# Mutating a nanobody against a LytTR family transcriptional regulator

The target is a LytTR family transcriptional regulator from Azospirillum doebereinerae, possibly a single domain of it.

Target sequence: MKLPLLRGKATVLIDIADVVCLTAQGHYSQATTSSATSLCPLTLAELERRIGLRLFMRVHRKHLVNLRHVDRVDGRWGLHLSGEQKLRIPIGREKVKIVRRLRAV

Starting nanobody, numbered sequentially: QVQLQESGGGLVQAGGSLRLSCVASGRIDSSDLFVWFRQAPGKERKFVAAIFPGGTFYAESVKGRFTISRDNAKNTVHLQMNSLKPEDTAVYYCHSLDLDTMEPYWGKGTQVTVSS

The predicted pose of the binder on its target:
């Protein structure tokens, strides 16, 4: 599946597997890859519907995270993501039970 | 499929205004992304403004001066350009992306020249 991103000179299609995290930004989303963050003209809800939940997990009301890019879960329920930006994404309170299955693996 | 045709370009003095139009023919979904890009002589093409069902987004260099809008009844996207500067001189391209199929479309461009 390809994701449309606005990059300064064109609309580009990127393989969703290369996206580390999607973050809600009002009526659009920010897509973070290993080296950059770009505007995605789709809402987080629409992205969640199109992607399905096997590769990405909605760990917070504002964050949809690529499970292949989670390096570790810390003791304060933050996800540490791979890539140059070294993002830490907080897990929403109602999502903790879902993420416990990730730590069991 | 979709064809895009820009109009409204021309020569204008600094501080002036122009209104660009992009008429889309063929099937247009209300969920489509429309984008204005511009390319100055000898420069890379750059983002100007976008409109999509979630709203609008502007390059910082045009924010407050340019307004993108859409008239679904006429299948037309507009770029109202106010307080024009010589730095706004470029060919302006209309771009569309169908957000369901991811099919891109480009217009041929319209020249905007802002004299000092």
């Amino acid at each position: 599946m390809k994701l449309p991103l606005l990059r300064g000179k064109a609309t580009v299609l990127i393989d969703i597997a290369d996206v580390v995290c999607l973050t809600a930004q009002g009526h659009y989303s920010q897509a973070t890859t290993s080296s950059a963050t770009s505007l995605c003209p789709l809402t987080l809800a629409e992205l969640e519907r199109r992607i399905g939940l096997r590769l990405f997990m909605r760990v917070h009301r504002k964050h949809l995270v690529n499970l292949r890019h989670v390096d570790r879960v810390d003791g304060r329920w933050g996800l540490h993501l791979s890539g140059e930006q070294k993002l830490r994404i907080p897990i929403g309170r109602e999502k903790v039970k879902i993420v416990r299955r990730l730590r069991a693996v | 499929q979709v064809q895009l045709q820009e109009s409204g370009g021309g020569l204008v003095q600094a501080g002036g205004s122009l209104r660009l139009s992009c008429v889309a023919s063929g099937r247009i979904d209300s969920s489509d992304l429309f984008v204005w890009f511009r390319q100055a002589p000898g420069k890379e093409r750059k983002f100007v403004a976008a409109i999509f069902p979630g709203g609008t987004f502007y390059a910082e260099s045009v924010k407050g001066r340019f307004t993108i809008s859409r008239d679904n009844a006429k299948n037309t996207v507009h770029l109202q350009m106010n307080s024009l500067k010589p730095e706004d001189t470029a060919v302006y391209y209309c771009h569309s992306l169908d957000l369901d199929t991811m099919e891109p479309y480009w217009g041929k461009g319209t020249q905007v020249t802002v004299s000092s």

Every structure and binding outcome here is computed, and none has been measured.

## F52R

The first candidate changes F52 in the nanobody's CDR2, whose contacts are unknown because the starting design cannot be placed reliably. It is predicted to bind better and becomes the working design. R52 forms a salt bridge with target E46, a backbone hydrogen bond with target Y28 and a hydrogen bond to the backbone of target P41. Arginine's reach and charge probably supply an anchor that phenylalanine cannot.

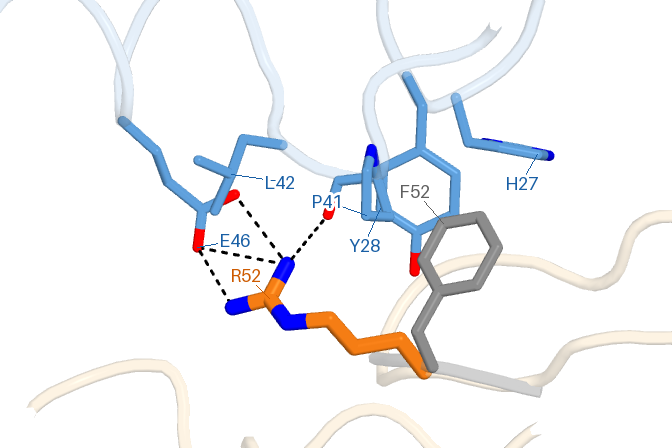
F52R near target Y28, P41 and E46, with the old side chain gray, the new one orange and target residues blue. Here and below, any dashes link polar atoms that lie close in one sampled model; only those that persist from model to model count as bonds in the text.

## H95Q + L97Q + L99E + M102W

In CDR3, H95 hydrogen-bonds to target T11, L97 touches target P4, L99 has a backbone hydrogen bond with target R50, and M102 lies against target P4 and L13. This candidate is predicted to bind much worse, with no dependable pose. Replacing leucines with polar residues may spoil a hydrophobic contact, but the mutations cannot be judged separately.

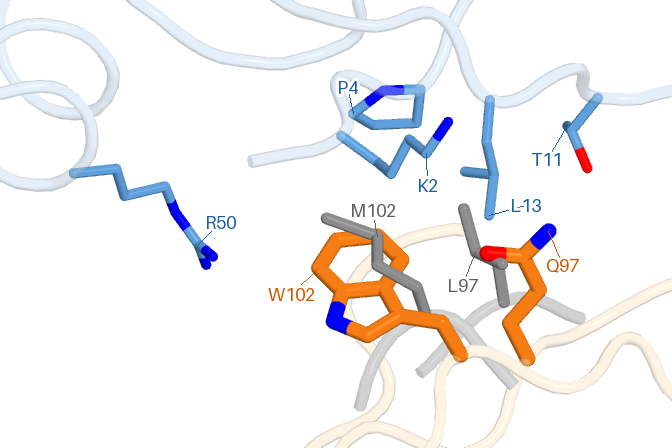
M102W and L97Q overlaid on the earlier pose, near target P4, T11 and L13.

## G54L

G54 in CDR2 makes a backbone hydrogen bond with target H27. With leucine here, the nanobody is predicted to bind better, and the mutation is kept. L54 rests against H27, while nanobody D100 gains a salt bridge with target R50. The benefit may come from the local contact or from a shift across the interface.

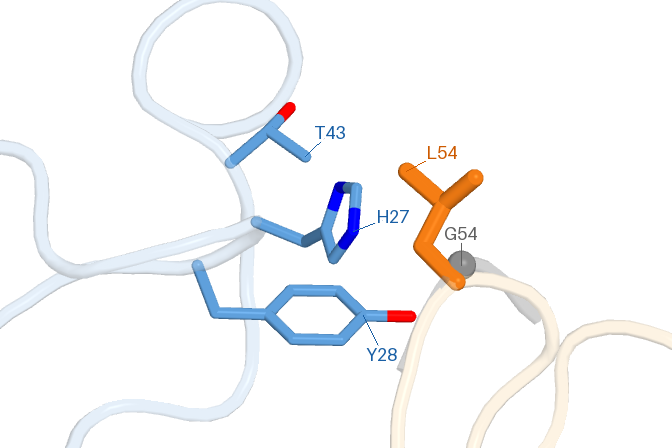
G54L beside target H27, Y28 and T43.

## L33I + L97Q + L99I + D100E

L33 in CDR1 touches target P41. In CDR3, L97 meets target P4, L99 contacts target L42 and R50, and D100 pairs with R50. The result is predicted to bind far worse and cannot be placed with confidence. L97Q appears in both candidates that have lost their pose, making it a suspect, though it is never tested alone.

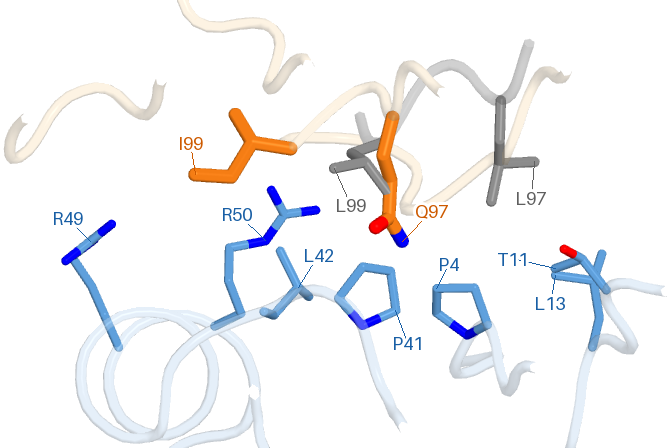
L99I and L97Q near target P4, L42 and R50.

## P53G + F57K + L99I + M102F

In CDR2, P53 grazes target Y28, and F57 lies against target Y28 and L39. In CDR3, L99 contacts target L42 and R50, and M102 touches target P4 and L13. Together the mutations are predicted to bind better, and all enter the working design.

G53 has no lasting contact, and K57 keeps its predecessor's partners. I99 adds target P41, and F102 extends to target L42 and R50, although R52 no longer nestles against P41. Broader hydrophobic coverage by CDR3 is a plausible reason, with no single mutation proven responsible.

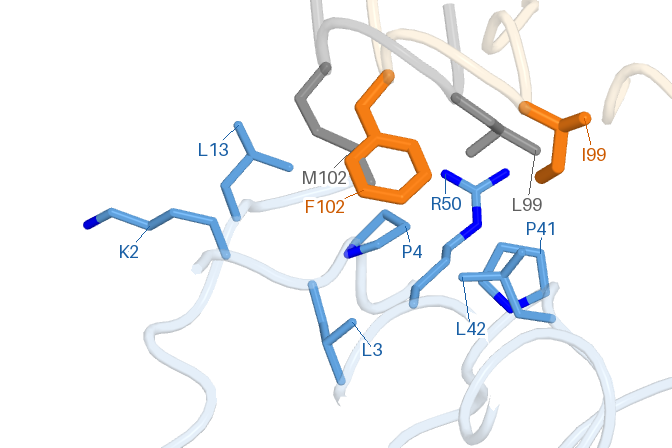
M102F and L99I among target P4, L13, P41, L42 and R50.

## R52S

R52 bonds to target Y28, P41 and E46. Serine in its place is predicted to bind much worse. S52 hydrogen-bonds to Y28, but the links to P41 and E46 vanish, and new L54 contacts with target Y28, L42 and T43 do not compensate. This single mutation supports the idea that a long, positive side chain anchors CDR2.

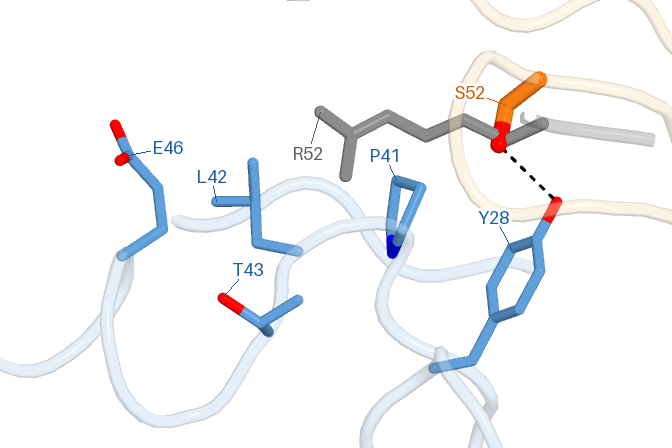
R52S near target Y28, P41 and E46.

## L33F + A50Y + R52V + L54N

L33 touches target P41, A50 in CDR2 brushes target L6 and Y28, R52 holds its bonds to target Y28, P41 and E46, and L54 meets target H27. This candidate is predicted to bind worse.

F33 adds target L39, and Y50 contacts L6 and L39 while hydrogen-bonding to Y28. However, V52 merely leans on Y28, N54 has no steady partner, and nanobody G55 loses its backbone bond to Y28. The added aromatic contacts apparently cannot replace the lost polar ones.

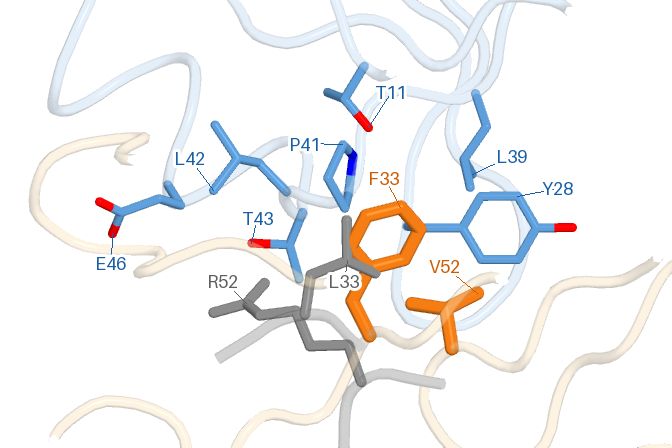
R52V and L33F near target Y28, L39, P41 and E46.

## L54S

L54 rests against target H27. The serine candidate is predicted to bind about as well, so the working design keeps leucine. S54 only skims H27, suggesting that this hydrophobic contact matters little. The earlier gain from G54L may owe more to replacing a flexible glycine.

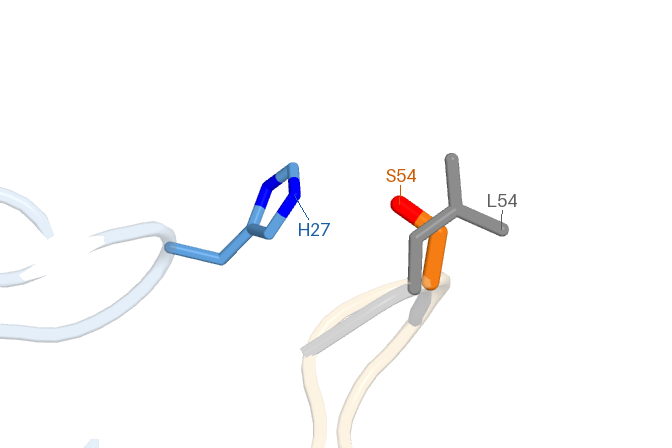
L54S beside target H27.

## T56Y + D98N + P104H

T56 in CDR2 has only slight contact with target Y28, while D98 and P104 in CDR3 have no steady partners. The combination is predicted to bind better and becomes the working design.

Y56 lies against target H27, hydrogen-bonds to it and makes a backbone hydrogen bond with Y28. N98 and H104 stay out of contact. Elsewhere, R52 loses its packing against Y28, I99 its backbone bond to target R50, and F102 its contact with target P4. Tyrosine is the likeliest contributor, although indirect effects from the other mutations remain possible.

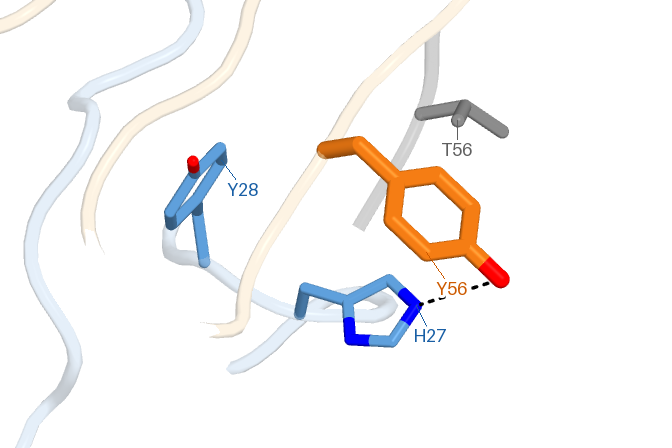
T56Y beside target H27 and Y28.

## L54Q + K57Y + D100W

L54 now only grazes target H27, K57 touches target L39, and D100 pairs with target R50. These mutations yield a candidate predicted to bind worse.

Q54 stays marginal, while Y57 hydrogen-bonds to target Q25 and contacts Y28 and L39. W100 touches R50 but cannot form a salt bridge. Nanobody Y56 also loses its backbone bond to Y28, and nanobody W106 leaves target A10. These losses may outweigh what Y57 adds.

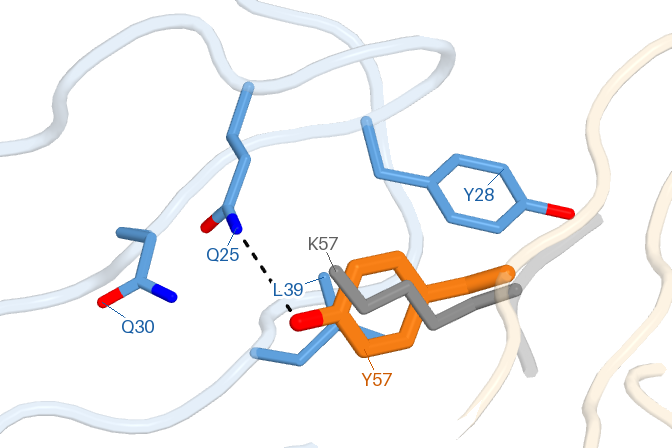
K57Y among target Q25, Y28, Q30 and L39.

## G55T + K57E + L97Y + D100E

G55 in CDR2 has a backbone hydrogen bond with target Y28, and K57 touches target L39. L97 meets target P4 and T11, and D100 pairs with target R50. The candidate is predicted to bind far worse, and no reliable pose emerges. Crowding at 55 or 97, or the charge reversal at 57, could each be responsible.

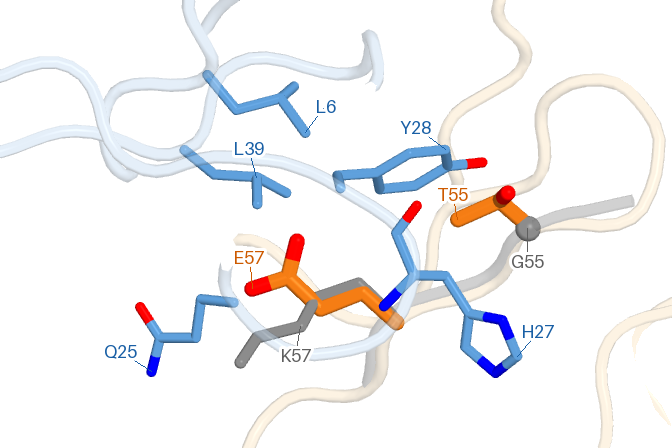
K57E and G55T overlaid on the earlier pose, near target H27, Y28 and L39.

## G55L + K57L + H95I

G55 bonds to target Y28, K57 contacts target L39, and H95 both touches and hydrogen-bonds to target T11. This set is predicted to bind much worse, leaving the placement uncertain. Isoleucine cannot make histidine's side-chain hydrogen bond, and leucine may not fit where glycine sits, but neither effect is isolated.

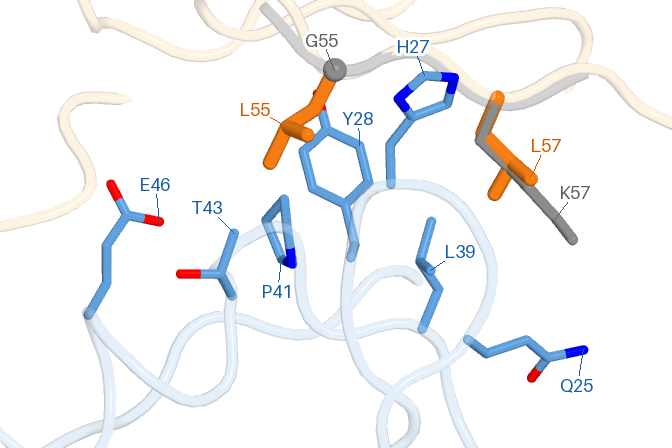
K57L and G55L overlaid on the earlier pose, near target H27, Y28 and L39.

## V35S

V35, at the end of CDR1, sits against target L6. This one mutation gives a nanobody predicted to bind far worse, without a trustworthy pose. A small polar side chain probably covers L6 poorly, and it may also disturb the nanobody's own packing.

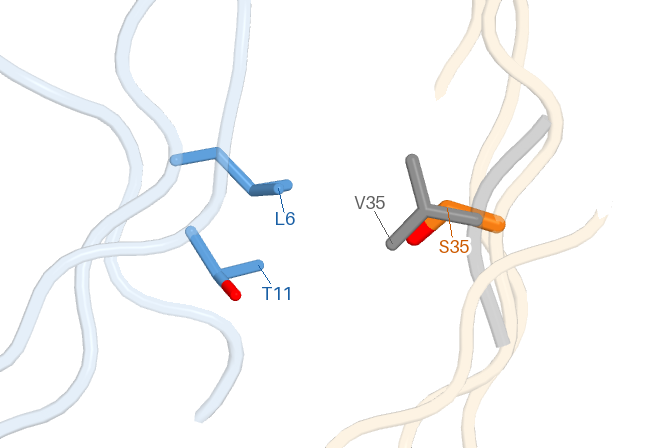
V35S overlaid on the earlier pose, near target L6 and T11.

## L33I + I51T + R52S + D100S

L33 touches target P41, and I51 in CDR2 brushes target Y28. R52 and D100 form salt bridges with target E46 and R50, respectively. The candidate is predicted to bind much worse and has no settled placement. R52S is already costly alone, and removing D100's charge may compound the damage.

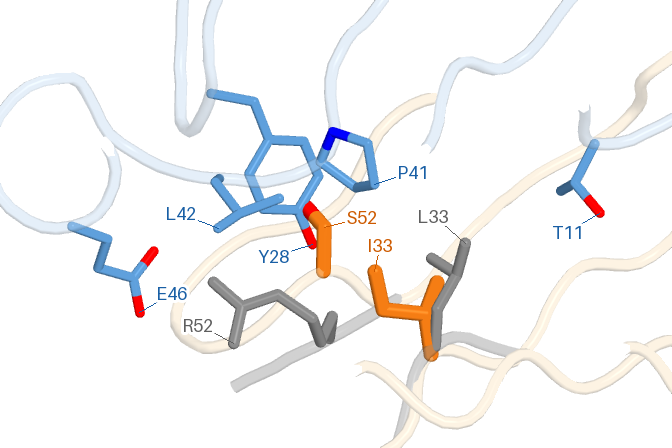
R52S and L33I overlaid on the earlier pose, near target Y28, P41 and E46.

## G55A

G55 contacts target Y28 through a backbone hydrogen bond. With just a methyl group added, the design is predicted to bind far worse. A55 keeps that bond and touches target H27 and Y28, and K57 also reaches Y28, but Y56 loses its backbone bond to Y28. The contacts hardly explain so large a drop. The loop may need a backbone shape that only glycine adopts easily, which would also fit the threonine and leucine candidates.

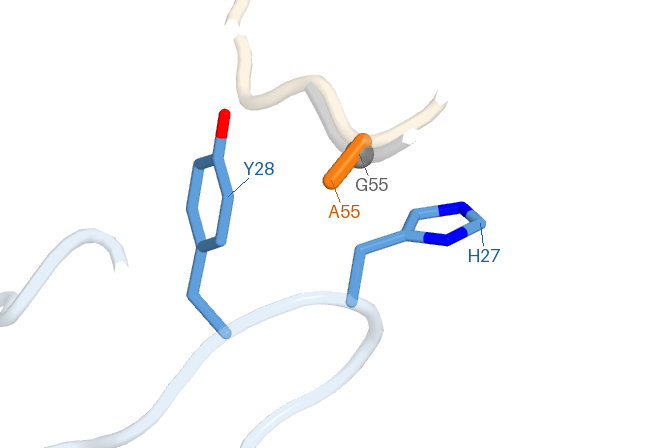
G55A beside target H27 and Y28.

## S31T + G55A + Y56T

S31 in CDR1 has no steady partner, G55 bonds to target Y28, and Y56 engages target H27 and Y28. This candidate is predicted to bind much worse.

Neither T31 nor T56 holds a contact, and A55 touches H27 and Y28 without the backbone bond. V35 also leaves target L6. Restored contacts from R52 and K57 to Y28, and from I99 to target R50, do not make up the difference. G55A alone causes a large drop, so the cost of Y56T is unclear.

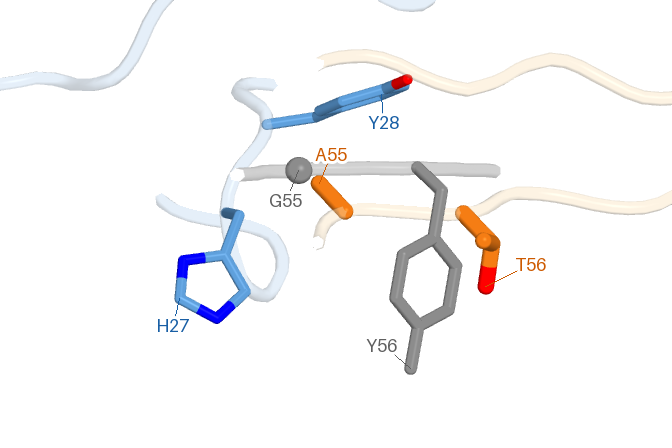
G55A and Y56T beside target H27 and Y28.

## What the target wants

The best design overall carries F52R + P53G + G54L + T56Y + F57K + D98N + L99I + M102F + P104H. It is predicted to bind far better than the start, with a confidently modelled interface.

Final sequence: QVQLQESGGGLVQAGGSLRLSCVASGRIDSSDLFVWFRQAPGKERKFVAAIRGLGYKYAESVKGRFTISRDNAKNTVHLQMNSLKPEDTAVYYCHSLNIDTFEHYWGKGTQVTVSS

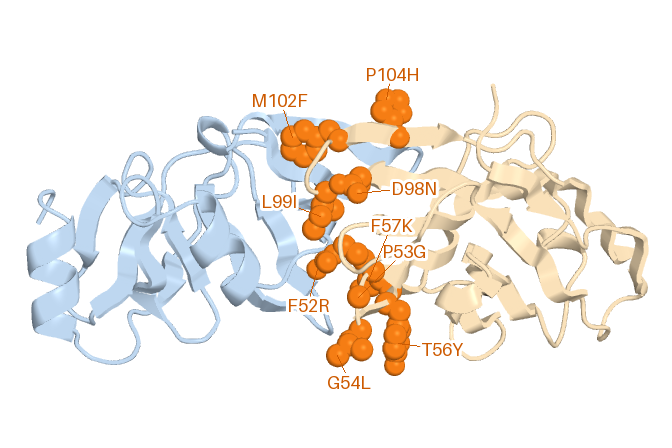
The final complex, with the target pale blue, the nanobody pale orange and side chains that differ from the start as orange spheres.

In CDR2, the predictions favor arginine at 52 to reach target E46 and the P41 backbone, and glycine at 55 beside target Y28. Tyrosine at 56 appears to suit target H27, while position 54 accepts leucine or serine.

They also favor hydrophobic side chains over the target's nonpolar patches. Nanobody V35 covers target L6, L33 meets P41, L97 and I99 cover P4 and L42, and F102 meets K2 and L13. Nanobody H95 hydrogen-bonds to target T11, and D100 pairs with target R50, though these two are only ever changed in combinations. The unmutated framework residues F37, E44, R45, F47 and W106 hold the target's G8 to A10 stretch, including a salt bridge from E44 to K9.

The clearest things to avoid, by these predictions, are shortening R52, adding a side chain at G55 and putting serine at V35. Extra contacts with the target do not appear to repay the loss of R52 or G55.